# Side-chain swaps in a minibinder against a bacterial beta-glucanase

The starting design is a 94-residue minibinder that meets its target, a bacterial beta-glucanase, through an N-terminal loop and helices 1 and 3. All structures and outcomes described here are computed predictions, and none has been measured.

Target sequence: MTSTHTSARWRRLAIPAALALAGAVALTPAGHAAPAAAPAAGFSDDFDGPAGSPADGSKWNYETGDNNGNNHERQWYTAGAANGALDGQGHLVITAKKENSGNNCWYGACQYTSARLNTAGKFSQAYGHLEVRMKLPRGQGMWPAFWMLGGGQWPDDGEIDIMENIGKEPNTVHGTIHGPGYSGAGGIGAAFNGPNFSDDFHTYAVDWSPDKIVWLVDGQAYQTRTPADLNGKKWVYDHPFYLILNLAVGGDWPGDPDGSTQFPQQLVVDYVHVS

Starting binder: RYNTAGMPLPSKRRYLADLKEQLPEHIASVIEADGGSGVIYRALFLLPEEDAGDNSEEGKRNRKNRVKFQLMLREIEDAERDLAAAEAADAARR

Here is the predicted structure of the unmutated complex.
Amino acid sequence: MTSTHTSARWRRLAIPAALALAGAVALTPAGHAAPAAAPAAGFSDDFDGPAGSPADGSKWNYETGDNNGNNHERQWYTAGAANGALDGQGHLVITAKKENSGNNCWYGACQYTSARLNTAGKFSQAYGHLEVRMKLPRGQGMWPAFWMLGGGQWPDDGEIDIMENIGKEPNTVHGTIHGPGYSGAGGIGAAFNGPNFSDDFHTYAVDWSPDKIVWLVDGQAYQTRTPADLNGKKWVYDHPFYLILNLAVGGDWPGDPDGSTQFPQQLVVDYVHVS
Amino acid sequence: RYNTAGMPLPSKRRYLADLKEQLPEHIASVIEADGGSGVIYRALFLLPEEDAGDNSEEGKRNRKNRVKFQLMLREIEDAERDLAAAEAADAARR
Repeated sequence: MTSTHTSARWRRLAIPAALALAGAVALTPAGHAAPAAAPAAGFSDDFDGPAGSPADGSKWNYETGDNNGNNHERQWYTAGAANGALDGQGHLVITAKKENSGNNCWYGACQYTSARLNTAGKFSQAYGHLEVRMKLPRGQGMWPAFWMLGGGQWPDDGEIDIMENIGKEPNTVHGTIHGPGYSGAGGIGAAFNGPNFSDDFHTYAVDWSPDKIVWLVDGQAYQTRTPADLNGKKWVYDHPFYLILNLAVGGDWPGDPDGSTQFPQQLVVDYVHVS
Repeated sequence: RYNTAGMPLPSKRRYLADLKEQLPEHIASVIEADGGSGVIYRALFLLPEEDAGDNSEEGKRNRKNRVKFQLMLREIEDAERDLAAAEAADAARR
């Protein structure tokens, strides 16, 4: 029974010392024009804009539907600002509501609405520092996430989950990768146990390089993955991925909302920064 | 999280095979003996969580493993249904 061992029993708190090169000085010779800047890599959304507006359509797509019943999720994702709107105070607010939307889900008449936004066709990047600052919803059945997909055939083209949380475990967030032969429940990841993440904003990030991904919560590294962790399976985190923000309701992992669950619930996003 | 929509038929077959390969060997043997139906494995995963109050490291590990296997079984069932539908559609086109 060898499948019960995680591939990496050793969690390195690889908080890289700031890569400040002591004594390094960038000298620009006098009289030379600065070299033309490389095109800026990265992505930034601070979610500034009028209250009630949708997220910036040049950056984000709204997905619609019940995610094809995947994971037995119970929400209907809506287009536009109904479930994903700016609040006028620099936040994107994704709101899960208990309501009859008039749509059919895999289980019958849909009972919940929420939002799922992505940057497909608008922004993708390989490698860098990818960070979200957000305050999580609370309660049984909540499944907020900030994550990334490779854009090709899943799982072969890869998935990086920067943060997943389930409402019944409010003190725990997860970082996970999925690829060919290690996907779904077999994804490779770890948990970070901390404060109740629904009580305040926190930052969730990865530092992603060609052969390594490091997950951080509030700047503290808690998980590092490399090709060695895959036990001979393919490392697919070597090409551009696009961003996804969502609040799923119910599903196999979190379980469904129950009588204790209060609605509406909100995933409040302060910013997404990619450098 | 996952998305199998739109997989080509050979990829659906490989995906299902990969999911089954992730199962512990003793669970995989029971599924194979049951003709691939998974009925016996579903009975195993419906057993009560008798370690619910055990906060030792072993108890925590047992609960995490049980949840993981329940999720794996559901994923296998979904992949089997998806593959069967795709094979039926392909046969109808021939």

In the binder's loop, Arg1 lies against target Trp143 and Trp147 and forms a salt bridge with Glu164, while Tyr2 rests against target Asn71 and Trp154. Helix 1 brings Tyr15 to target Trp154 and Pro155, and Asp18 and Gln22 to target Gly181. Helix 3 uses Leu71, Arg74 and Glu75 to cover the target loops around Ala185 and Asp252.

## 1. Y2S

Swapping binder Tyr2 for serine makes the design rank far worse. The ring had leaned on target Asn71 and Trp154, and the variant cannot be placed reliably. In this background, the loop probably depends on a bulky side chain beside Trp154.

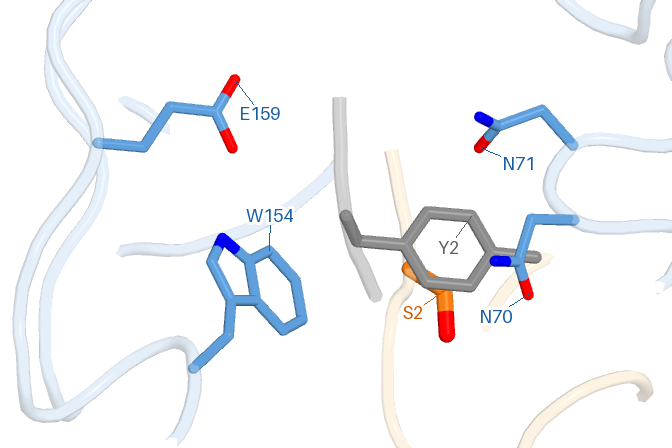
Y2S beside target Asn70, Asn71, Trp154 and Glu159, with the old side chain in gray, the new one in orange and target residues in blue. Only one of the repeated predictions is pictured each time, with dashes for its possible hydrogen bonds; the text counts only contacts that most of the models share.

## 2. Q22L

With Q22L in helix 1, the modelled interface deteriorates sharply. Binder Gln22 had touched target Gly181 and hydrogen-bonded to its backbone, whereas the variant has no dependable placement. Leucine's side chain cannot make that bond, and its branched shape may fit this loop too poorly to compensate.

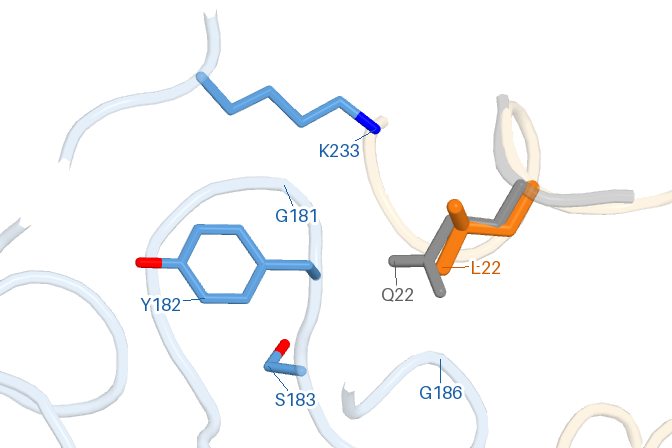
Q22L with target Gly181, Tyr182, Ser183, Gly186 and Lys233.

## 3. R1E

The R1E variant ranks worse. Binder Arg1 had paired with target Glu164 and lain along Trp143 and Trp147, but with glutamate the binder's position becomes uncertain. A likely cause is the negative charge introduced near target Glu159 and Glu164.

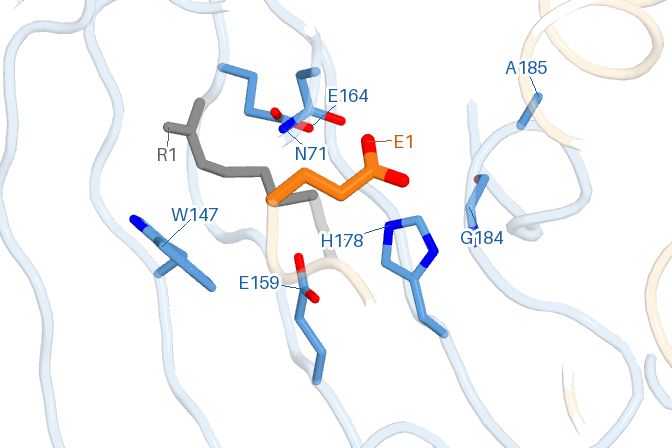
R1E among target residues including Trp147, Glu159, Glu164 and His178.

## 4. M72V

M72V, in helix 3, ranks worse than the incumbent, which is still the starting design. Binder Met72 only grazes target Ala185 and Gly186, so lost contacts hardly explain why the variant lacks a clear docking position. Valine's weaker preference for helices may contribute.

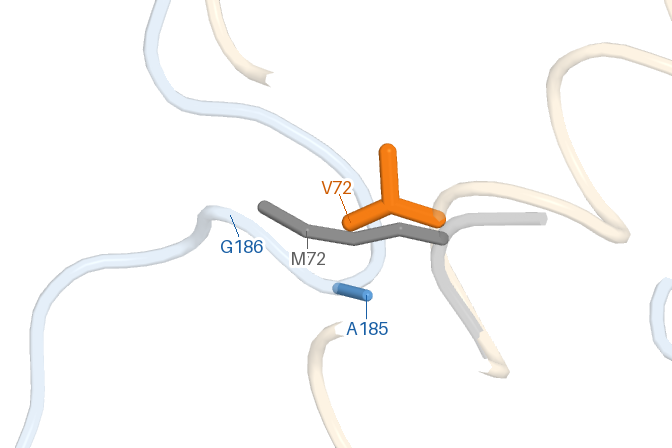
M72V next to target Ala185 and Gly186.

## 5. Y2L/L71M

Combining Y2L and L71M leaves the ranking about level, and neither swap is kept. Binder Leu2 retains the contact with target Trp154 and trades Asn71 for Leu149. Binder Met71 covers target Ala185, Asp252 and Trp253 as leucine did, and binder Asn3 gains a backbone hydrogen bond to target Asn70. An aliphatic group seems able to stand in for the ring at position 2, although the swaps could be offsetting each other.

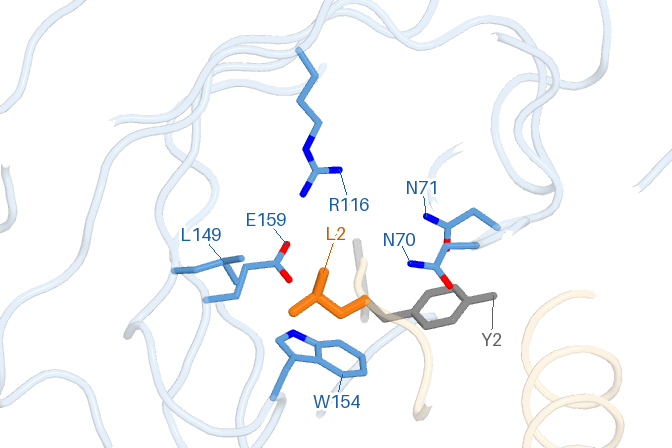
Y2L with target residues including Asn70, Asn71, Leu149 and Trp154.

## 6. I40G

Replacing Ile40 in binder helix 2 with glycine greatly improves the modelled interface, and this variant becomes the incumbent. Neither residue makes lasting contact with the target. Elsewhere, binder Glu25 gains a salt bridge to target Lys233, and binder Met72 settles against target Ala185. Removing the side chain may let the helices sit differently, but local contacts do not explain the gain.

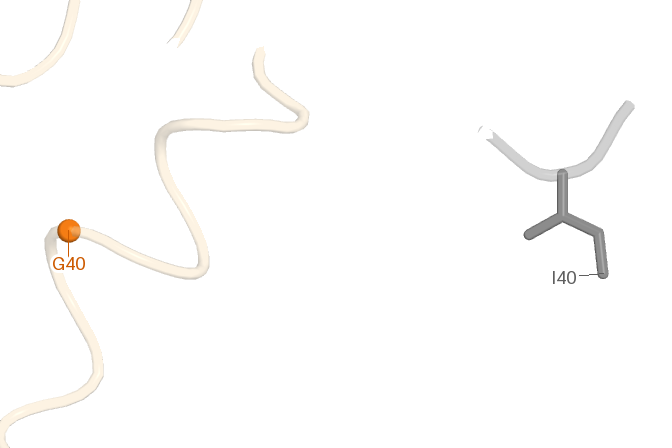
I40G, with the old binder laid onto the new pose and no target residue near enough to draw.

## 7. R1H/Y2S

The double swap R1H/Y2S ranks far worse than the new incumbent. Binder Arg1 had engaged target Trp143, Trp147 and Glu164, with binder Tyr2 against Leu149 and Trp154. The pose now shifts: His1 lies by target Gly69 and Trp106, and Ser2 only brushes target Asn70. Binder Gln22 gains a hydrogen bond to the backbone of target Gly186, but binder Asn3 and Leu71 lose target Asn70 and Ala185, respectively. Together the swaps appear to unseat the loop.

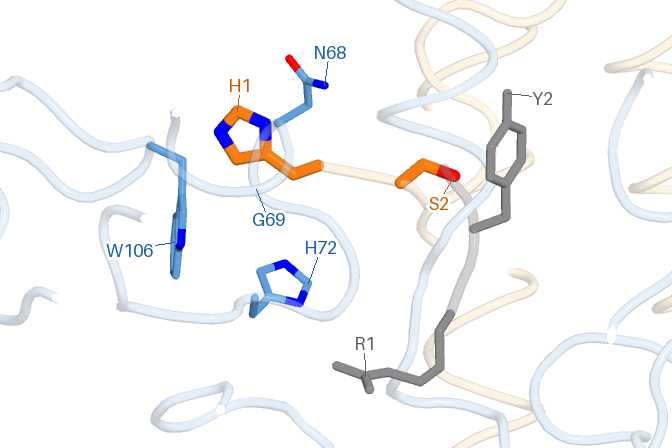
R1H/Y2S near target Asn68, Gly69, His72 and Trp106, with the old binder laid onto the new pose.

## 8. D78P

D78P causes a large deterioration in the modelled interface. Binder Asp78 sits near target Asp252, and although proline removes this pairing of like charges, the variant has no trustworthy placement. Proline lacks a backbone amide hydrogen and may distort helix 3.

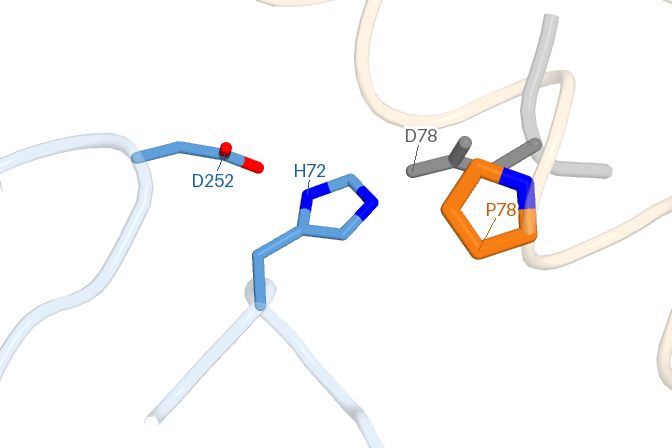
D78P with target His72 and Asp252.

## 9. Y2S

Made alone on the I40G incumbent, Y2S ranks far worse. Binder Tyr2 had nestled against target Leu149 and Trp154, and with serine the docking is unresolved. This design, too, seems to rely on nonpolar bulk at position 2.

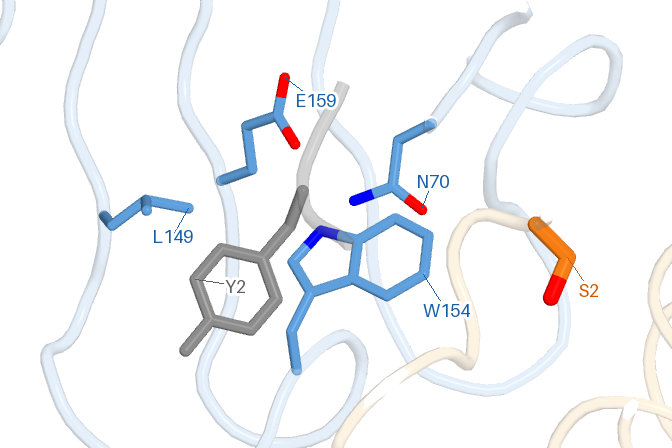
Y2S laid onto the earlier design's pose, with target Asn70, Leu149, Trp154 and Glu159.

## 10. D78H

Histidine in place of binder Asp78 ranks far worse. His78 removes the like charge near target Asp252 and touches target His72, but binder Arg74 loses its own contact with His72, and binder Asn3 loses target Asn70. As proline also fares badly, aspartate may have a useful role here, perhaps holding Arg74 in place one helical turn away.

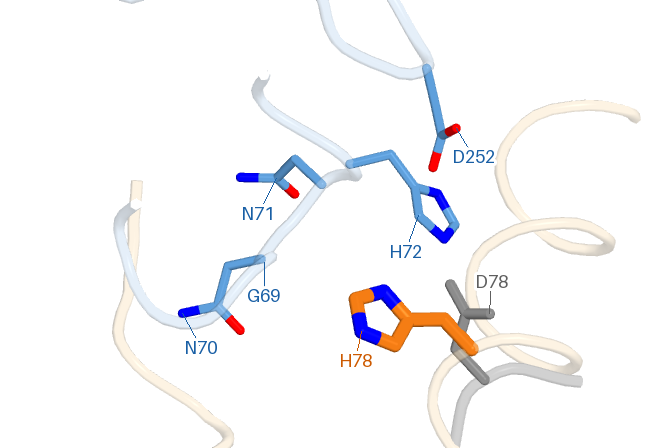
D78H with target Gly69, Asn70, Asn71, His72 and Asp252.

## 11. R1H/Q22S

Under R1H/Q22S, the modelled interface deteriorates. Binder His1 lies against target Trp143, Trp147 and Glu164 but lacks arginine's salt bridge. Binder Ser22 keeps the hydrogen bond to the backbone of target Gly181 but gives up the close fit against Gly181 and Tyr182. Either the lost charge or the shorter reach could be responsible.

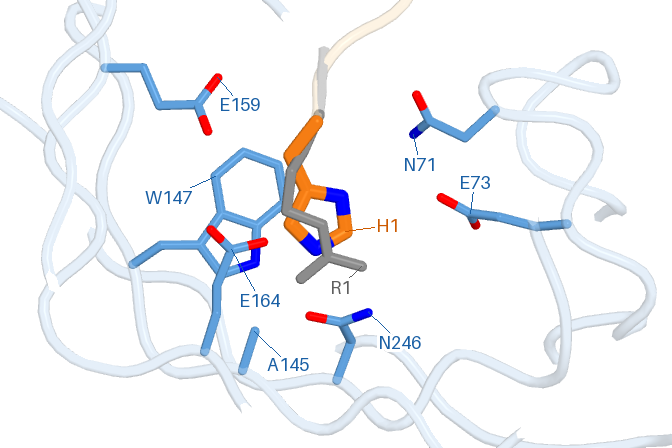
R1H among target residues including Ala145, Trp147, Glu159 and Glu164.

## 12. M7N/Q22M

The M7N/Q22M variant ranks better, and both swaps join I40G in the incumbent. In the binder's loop, Met7 had rested on target Gln153 and Trp154; Asn7 keeps the Gln153 contact and hydrogen-bonds to the backbone of Trp154. Target Gln153 also gains a contact from binder Pro8 and a hydrogen bond from binder Ser11.

Binder Met22 loses glutamine's hydrogen bond but still lies along target Gly181 and Tyr182, so that bond is dispensable here. A long, unbranched side chain may be what suits the site, though neither swap can be credited alone.

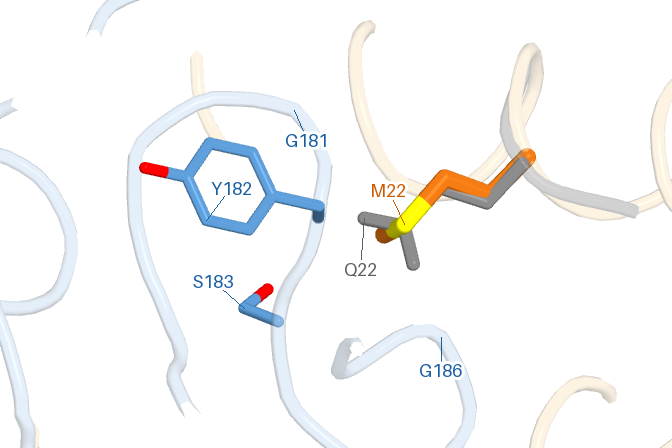
Q22M with target Gly181, Tyr182, Ser183 and Gly186.

## 13. Y2S

On this incumbent, Y2S makes little difference to the ranking and is not kept. Binder Tyr2 had touched target Trp154 and made a backbone hydrogen bond to Asn70. Ser2 tucks against target Trp147, Leu149 and Trp154, and its backbone bonds to Glu159 instead. The contacts gained with M7N/Q22M may steady the loop enough to absorb a swap that was very costly in earlier designs.

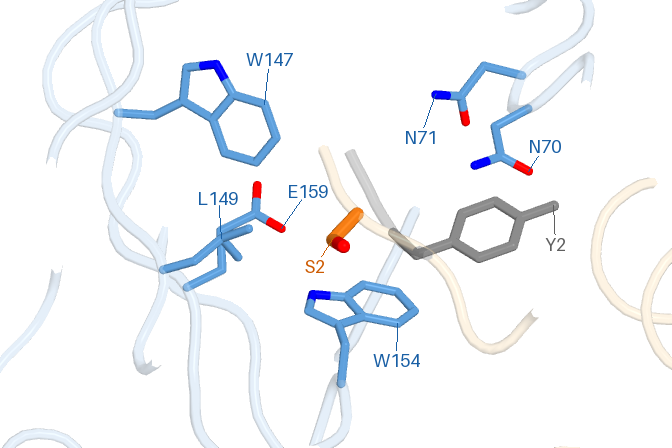
Y2S with target residues including Asn70, Trp147, Leu149, Trp154 and Glu159.

## 14. K68Q

The ranking is essentially unchanged by K68Q in helix 3, so the incumbent stays. Binder Gln68 touches target Ala185 as lysine did and adds a hydrogen bond to its backbone, while binder Arg1 loses some close contact with target Glu164. The gain and loss may cancel.

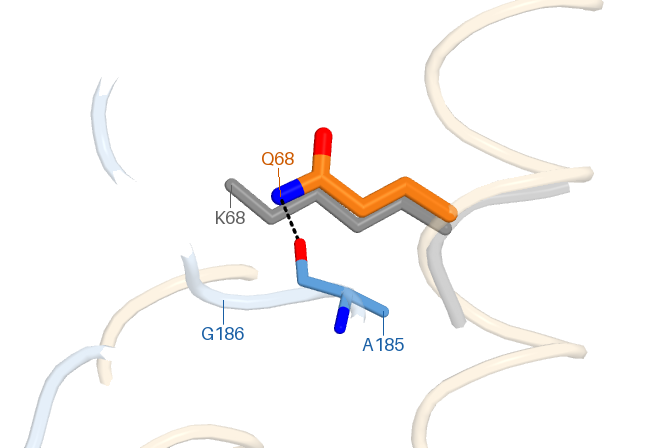
K68Q beside target Ala185 and Gly186.

## The resulting design

The best design overall carries M7N/Q22M/I40G. It ranks far better than the start, and its interface is predicted with confidence.

Final binder: RYNTAGNPLPSKRRYLADLKEMLPEHIASVIEADGGSGVGYRALFLLPEEDAGDNSEEGKRNRKNRVKFQLMLREIEDAERDLAAAEAADAARR

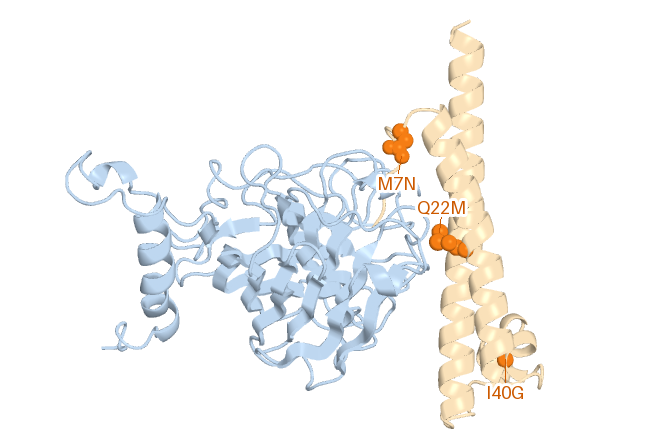
The final complex, with the target in pale blue, the binder in pale orange and side chains that differ from the start as orange spheres.

## What this target wants from a binder

The predictions favor arginine at binder position 1, where a long, positive side chain can lie against target Trp143 and Trp147 and pair with Glu164. Around target Gln153 and Trp154, they favor nonpolar contact from binder Tyr2 and Tyr15, accompanied in the best design by hydrogen bonds from Asn7 and Ser11. Leucine appears acceptable at position 2, whereas serine is tolerated only once M7N/Q22M is present.

Binder position 22 seems to suit glutamine or methionine against target Gly181 and Tyr182, with binder Glu25 nearby pairing with target Lys233. In helix 3, Leu71, Met72 and Glu75 cover target Ala185, and position 68 accepts lysine or glutamine. Away from the interface, glycine is strongly favored over isoleucine at binder position 40.

The swaps to avoid in the binder, by these predictions, are glutamate and probably histidine at position 1, leucine at 22, valine at 72, and proline or histidine at 78, where aspartate ranks better despite the neighboring like charge.